# A nanobody against a bacterial DUF1871 protein

A phenylalanine juts from a helix of this bacterial DUF1871 family protein, offering an aromatic ring for a binder to close around. Aspartates, a histidine and a leucine lie along the same helix, with the protein's N-terminus nearby.

The target's sequence is: MPIPAKQIENVIHILTQWNPLGDKASTVHDLDNYKTEAIDILFHIDLGGPRNNPARVIQDVLNQAFDLELSIDDCLDAAGKIKNILN

The starting nanobody is: QVQLQESGGGLVQAGGSLRLSCAAAGRVSDIFAMGWFRQAPGKEREFVGTMNWKTGSTYYADSVKGRFIISRDNAKNTVYLQMNSLKPEDTAVYYCAATRDFLRPGDEYDYWGQGTQVTVSS

All structures and binding effects here are computed predictions, not measurements. Numbering runs sequentially along each chain, without an antibody scheme. Replacements are always in the nanobody, and each mutant is compared with the current lead, initially the starting design.

## CDR2 and the target's helices

What happens when Y59W in CDR2 joins G106M and D107Y in CDR3? Predicted affinity falls sharply, and no reliable pose emerges. Y59 lies against the target's H44, P50, R56, V57 and D60 and hydrogen-bonds to R56, while G106 and D107 only graze the target. Tryptophan may fit that surface poorly, but all three replacements add bulk and any could be responsible.

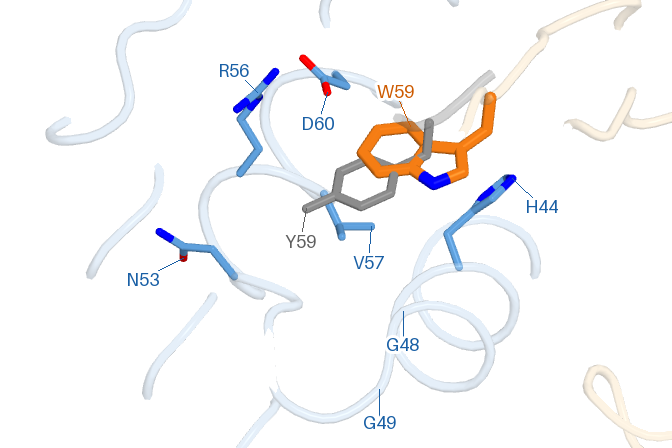
Y59W near the target's H44, R56, V57 and D60, with the old side chain gray, the new one orange and target residues blue. Each close-up shows one of several predicted models, with close polar atoms joined by dashes; the text counts only contacts that most of the models share.

How does N52A in CDR2 fare with R100K and P105L in CDR3? The modelled interface holds about level, so the lead stays. A52 gives up a hydrogen bond to the target's D40 and rests against F43, while the binder's T50 gains a bond to H44, which may compensate. Position 100 makes no lasting contact either way, and L105 touches the target's D46 as proline did.

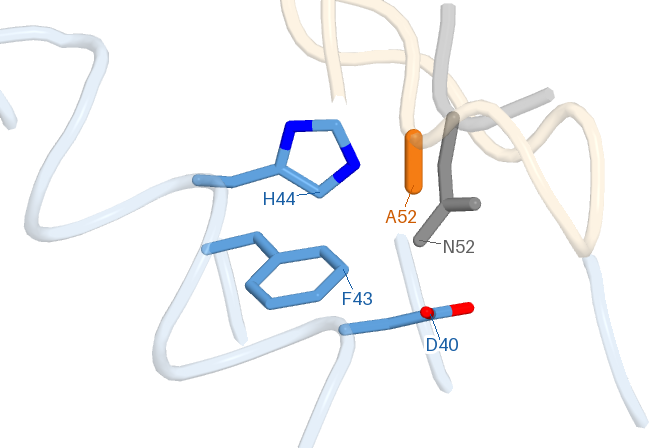
N52A beside the target's D40, F43 and H44.

What about T50Y and T55R, both in CDR2? Predicted affinity falls, and the mutant's placement is uncertain. T55 hydrogen-bonds to the target's D40, and T50 sits just at the edge of F43, H44 and G48. Arginine complements an aspartate's charge, but its length, or the new tyrosine ring, may be hard to accommodate.

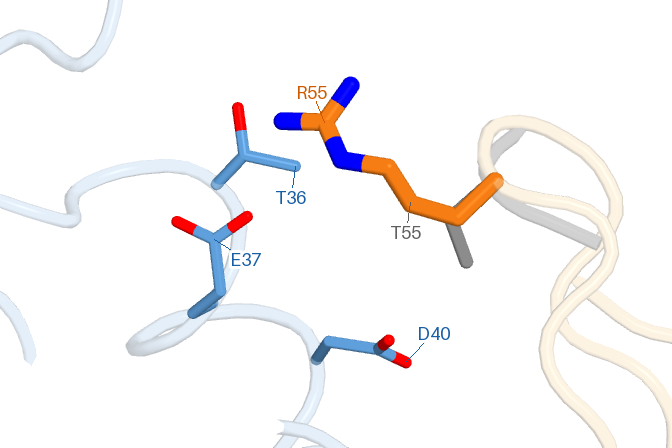
T55R laid onto the earlier pose, near the target's T36, E37 and D40.

## CDR3 and the target's N-terminus

What do F102W and P105L do in CDR3? Predicted affinity is essentially unchanged, and neither is kept. F102 nestles against the target's I3, I39 and F43, whereas tryptophan retains only the isoleucines. L105 loses proline's contact with D46. The larger side chains find no new partners here.

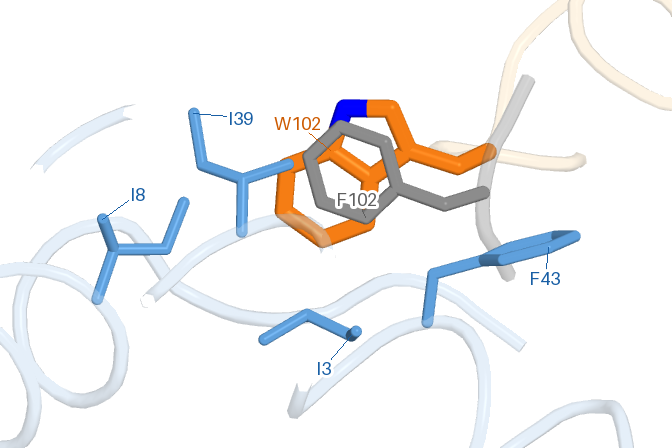
F102W among the target's I3, I8, I39 and F43.

How does F32L in CDR1 combine with G106S and D107S? The modelled interface improves, and this mutant becomes the current lead. S107 hydrogen-bonds to the target's D46, where D107 only brushed L47. Exchanging a negative charge for a hydroxyl near an aspartate is a plausible reason, though it is not tested alone. L32 touches the target's F43 less than phenylalanine did, and S106 has no stable partner.

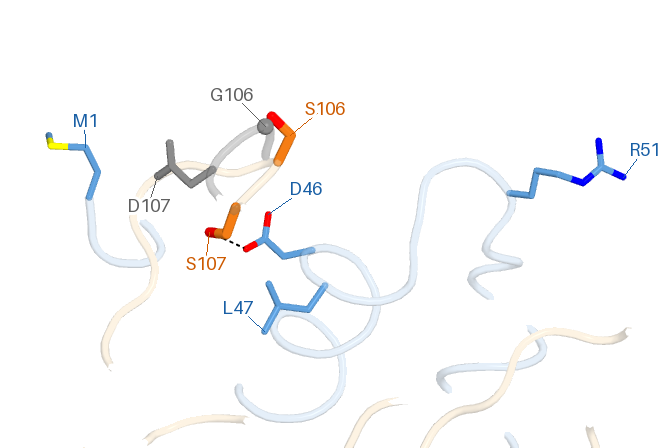
D107S and G106S near the target's M1, D46, L47 and R51.

Next, what comes of L32F, L103Y and Y109E? Predicted affinity drops steeply, with no dependable pose. L32 and L103 only skim the target's F43 and M1, respectively, but Y109 in CDR3 covers L47. Glutamate would replace that ring with a charge beside a hydrophobic residue, which may account for some of the loss.

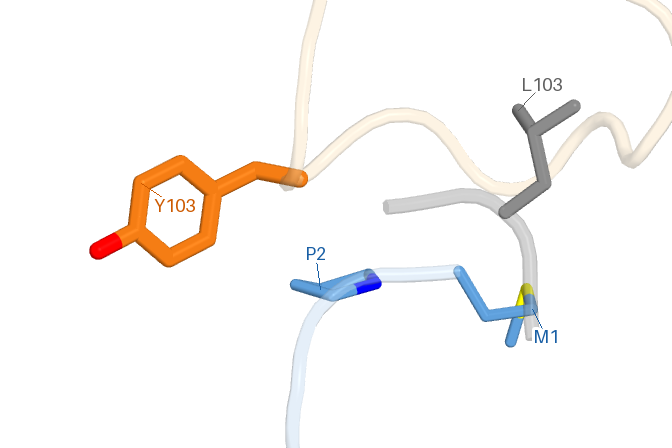
L103Y laid onto the earlier pose, near the target's M1 and P2.

## The CDR2 strand from D40 to Q64

What follows from G56S and T58G in CDR2, together with Y109R? The modelled interface deteriorates badly, leaving the pose unresolved. G56 grazes the target's Q64, and T58 hydrogen-bonds to it through both backbone and side chain. Glycine removes the hydroxyl and may loosen the strand, while arginine again puts a charge where Y109 meets the target's L47.

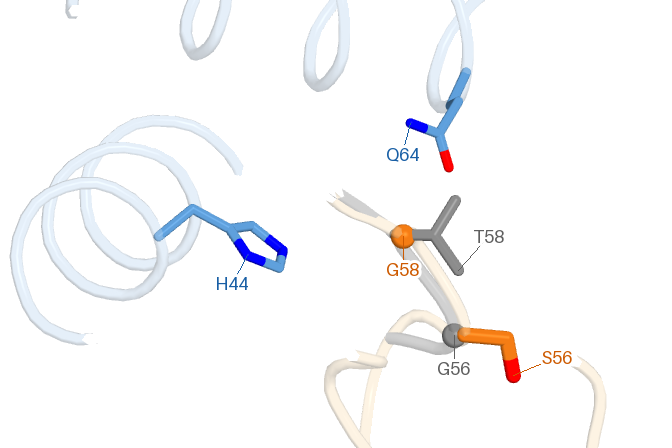
T58G and G56S laid onto the earlier pose, by the target's H44 and Q64.

How does a trio of phenylalanines, L32F, Y59F and L103F, perform? Predicted affinity falls. F32 regains contact with the target's F43, and F103 reaches I3 and L42. F59 keeps most of tyrosine's neighbours but loses the target's G48 and the hydrogen bond to the N53 backbone. The missing hydroxyl may cost more than the added packing returns.

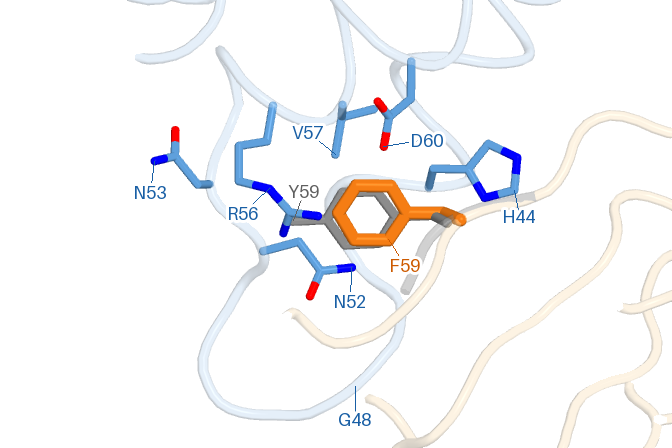
Y59F among the target's H44, G48, N53, R56 and D60.

And L32Y paired with S57K? Predicted affinity falls a long way, and the complex cannot be placed with confidence. S57 in CDR2 hydrogen-bonds to the target's D40 and H44, an arrangement that a long lysine is unlikely to reproduce. Tyrosine also adds bulk where L32 lightly meets the target's F43, so the cause remains open.

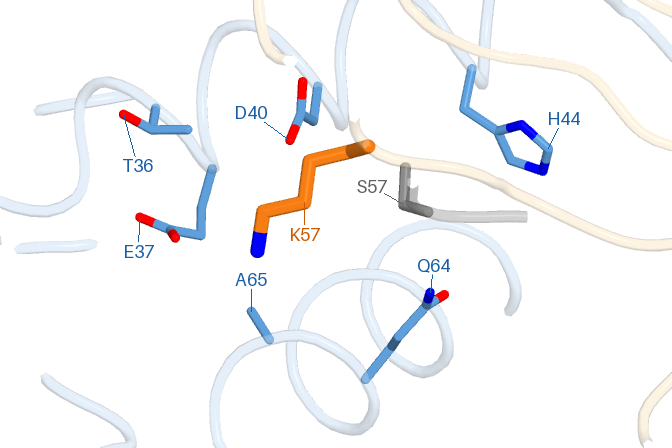
S57K near the target's E37, D40, H44 and Q64.

## The CDR3 loop beside D46

What is the effect of P105L with S106T? The modelled interface improves greatly, and both replacements are carried forward in a new lead. L105 lies against the target's I3 and D46, and the backbones of L105 and T106 now hydrogen-bond to D46. The binder's L103 also forms a backbone-to-backbone bond with I3, while F102 leaves the target's F43 and L47 and gains P2.

Unlike proline, leucine has a backbone NH to donate, which suits a carboxylate. Yet P105L appeared in two earlier mutants without a net gain, so any benefit probably depends on its neighbours in the loop.

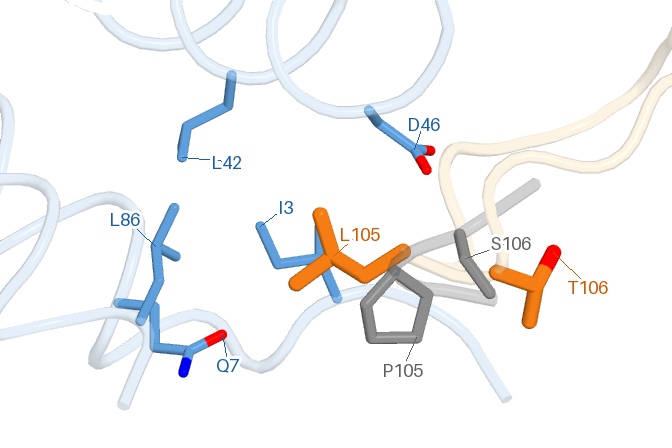
P105L and S106T near the target's I3, L42 and D46.

Staying in this loop, what do R104G and T106R bring? Predicted affinity falls heavily. R106 keeps the backbone bond to the target's D46, and position 104 has only glancing contacts before and after. The visible damage is at the binder's L103, which loses its packing and backbone bond with the target's I3. These replacements may therefore act through the loop's shape.

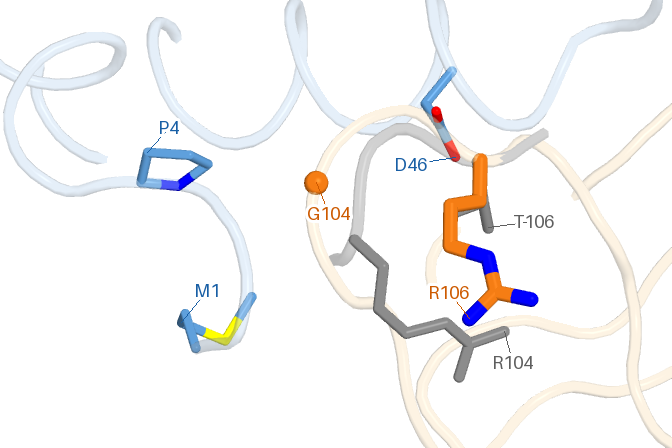
R104G and T106R near the target's M1, P4 and D46.

## Around F43 and H44

How do A33Y in CDR1 and T58N in CDR2 play out? The modelled interface deteriorates severely, and no trustworthy pose remains. A33 sits directly against the target's F43, probably leaving little room for a ring. Asparagine can still form hydrogen bonds, but may not match T58's geometry at the target's Q64.

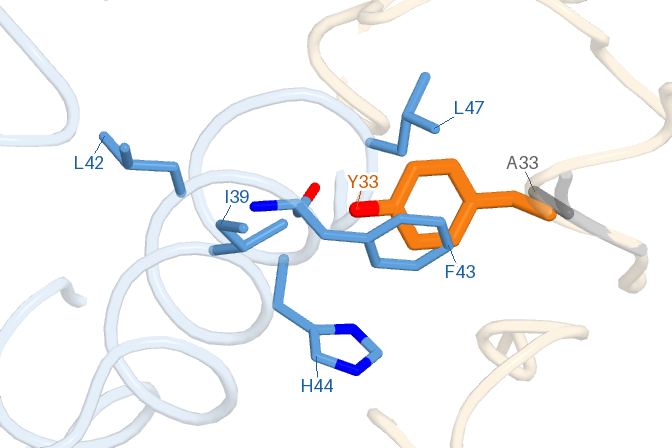
A33Y laid onto the earlier pose, by the target's I39, F43 and L47.

What happens with M51R, Y59P and S107G? Predicted affinity plunges, without a settled pose. M51 has only marginal contact with the target's F43, but the other positions are well engaged. Proline removes Y59's broad packing and its bonds to the target's N53 and R56, and may distort the strand. Glycine could also loosen the loop where S107 bonds to D46.

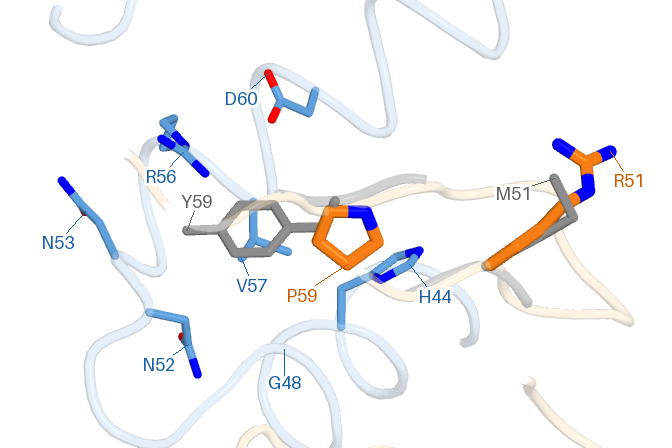
Y59P and M51R laid onto the earlier pose, with the target's H44, N53, R56 and D60.

Where do T50W and S57R take the design? Predicted affinity falls substantially, and the pose shifts. Where threonine only grazed the helix, W50 presses against the target's D40, F43, H44 and L47 and hydrogen-bonds to H44. R57 forms a salt bridge with E37, but serine's bonds to D40 and H44 are gone, as is the binder's L32 contact with F43. The new contacts apparently do not repay the displacement.

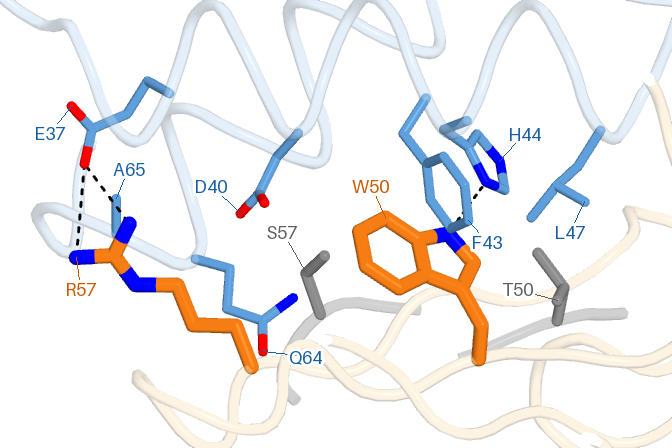
T50W and S57R among the target's E37, D40, F43, H44 and Q64.

What results from N52A, S57G and S107D? The modelled interface deteriorates drastically, and its geometry is uncertain. The first two remove side chains that hydrogen-bond to the target's D40, and the third returns a negative charge to the vicinity of D46. Since an earlier mutant tolerated N52A, the other replacements, or the combined loss at D40, are likelier causes.

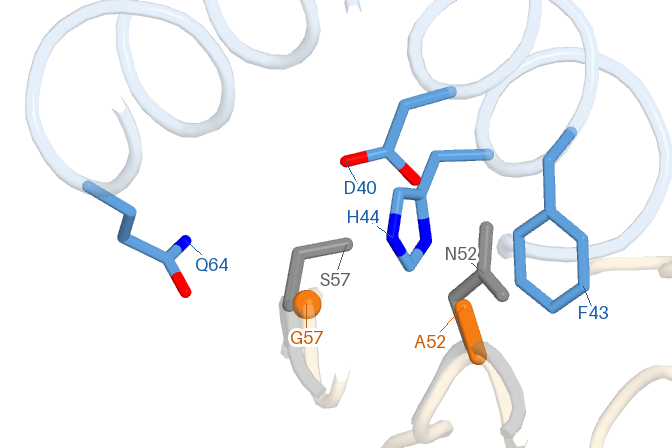
N52A and S57G laid onto the earlier pose, near the target's D40, F43 and H44.

## Where the loops meet D40 and F43

How does N52Y fare alongside F102L and R104T? Predicted affinity is far lower, with no convincing pose. N52 bonds to the target's D40 and touches F43, a space tyrosine may overfill. Leucine shrinks the side chain with which F102 covers the target's M1 and P2, while R104 has little direct contact to lose.

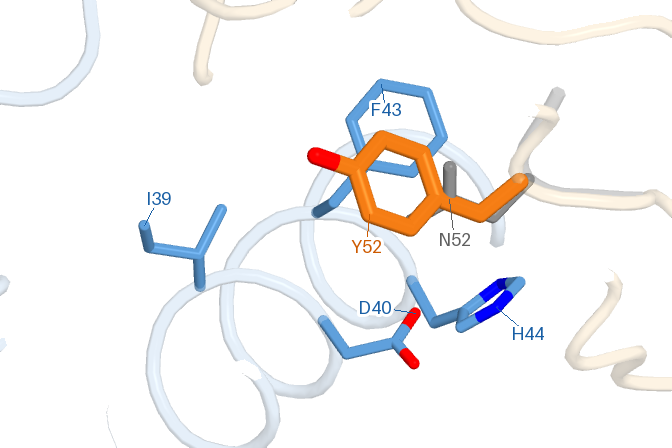
N52Y beside the target's I39, D40, F43 and H44.

What about L32R, N52G and S57N? The modelled interface deteriorates markedly, and the binder finds no clear position. L32 rests against the target's F43 in the current lead, so arginine brings a charge to a hydrophobic contact. Glycine removes N52's bond to the target's D40, and asparagine may not reach D40 and H44 as S57 does.

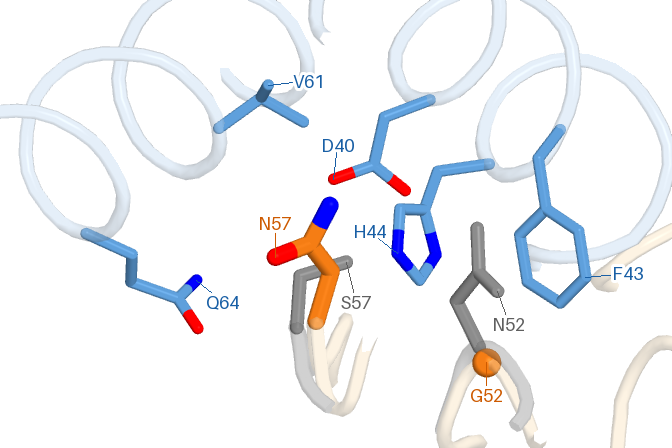
S57N and N52G laid onto the earlier pose, near the target's D40, F43 and H44.

What do L32V, F102W and T106Q do together? Predicted affinity falls sharply. W102 leaves the target's M1 and P2 for a broad patch including I3, I39, L42 and F43, while the binder's L103 loses L42 and F43. V32 only brushes F43, and Q106 keeps the backbone bond to D46. Tryptophan may crowd out its neighbour, although these contacts do not fully explain so large a loss.

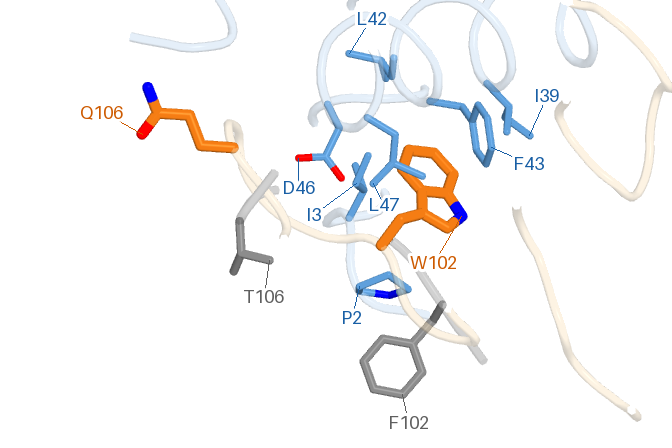
F102W and T106Q, with the old binder laid onto the new pose, near the target's I3, L42, F43 and D46.

How does the design respond to T50Y, N52D and Y109L? The modelled interface deteriorates greatly, and no pose is credible. D52 would face the target's D40 with a like charge, and Y50 adds bulk beside F43 and H44. Leucine is hydrophobic but cannot make Y109's hydrogen bond to the target's L47 backbone.

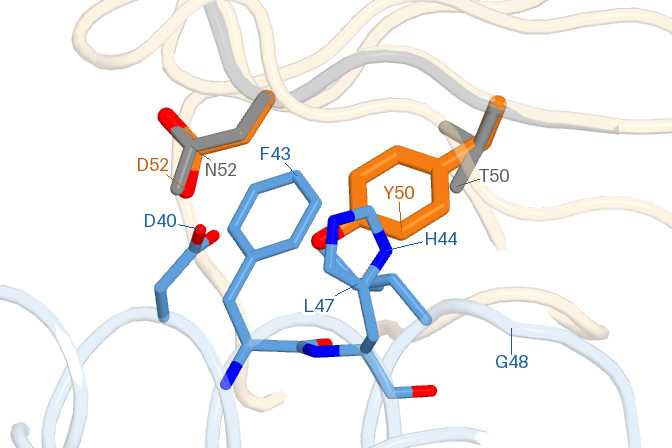
T50Y and N52D laid onto the earlier pose, by the target's D40, F43, H44 and L47.

## The whole interface

The best design is the P105L and S106T mutant, which differs from the start by F32L, P105L, G106T and D107S. Its interface is confidently modelled, and its predicted affinity is far higher than the starting design's.

Its sequence is: QVQLQESGGGLVQAGGSLRLSCAAAGRVSDILAMGWFRQAPGKEREFVGTMNWKTGSTYYADSVKGRFIISRDNAKNTVYLQMNSLKPEDTAVYYCAATRDFLRLTSEYDYWGQGTQVTVSS

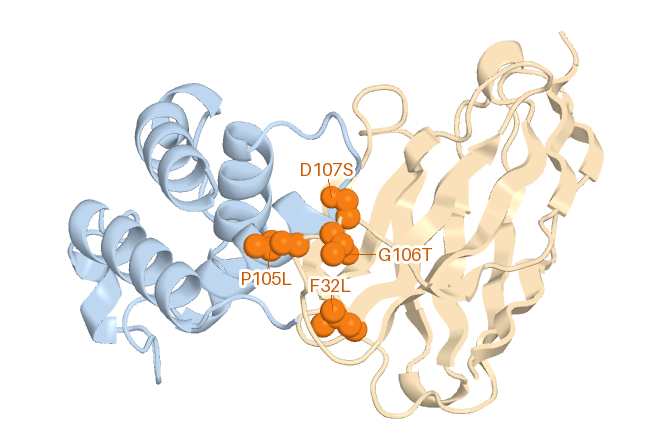
The final complex, with the target pale blue, the binder pale orange and side chains that differ from the start as orange spheres.

Because every mutant combines replacements, preferences at single positions are inferences. In CDR3, the predictions favor a loop that offers backbone hydrogen bonds to the target's D46 from L105, T106 and S107. Leucines at 103 and 105 cover the target's I3, F102 meets its N-terminus, and Y109 supplies a ring and a hydrogen bond at L47.

Elsewhere, they favor compact hydrophobic side chains, the binder's L32 and A33, against the target's F43. Short polar residues at 52, 55 and 57 suit D40, though the bond from 52 appears dispensable. T58 holds the target's Q64, and Y59 spans H44 to D60, apparently helped by its hydroxyl. The framework's D62 and K65 form salt bridges with the target's R56 and D60, respectively.

The predictions argue against large side chains at binder positions 33, 50, 52, 55 and 57, acidic residues facing the target's D40 or D46, and replacing tyrosine at 59 or 109. Added packing is best avoided when it disturbs the existing hydrogen bonds or the shape of CDR3.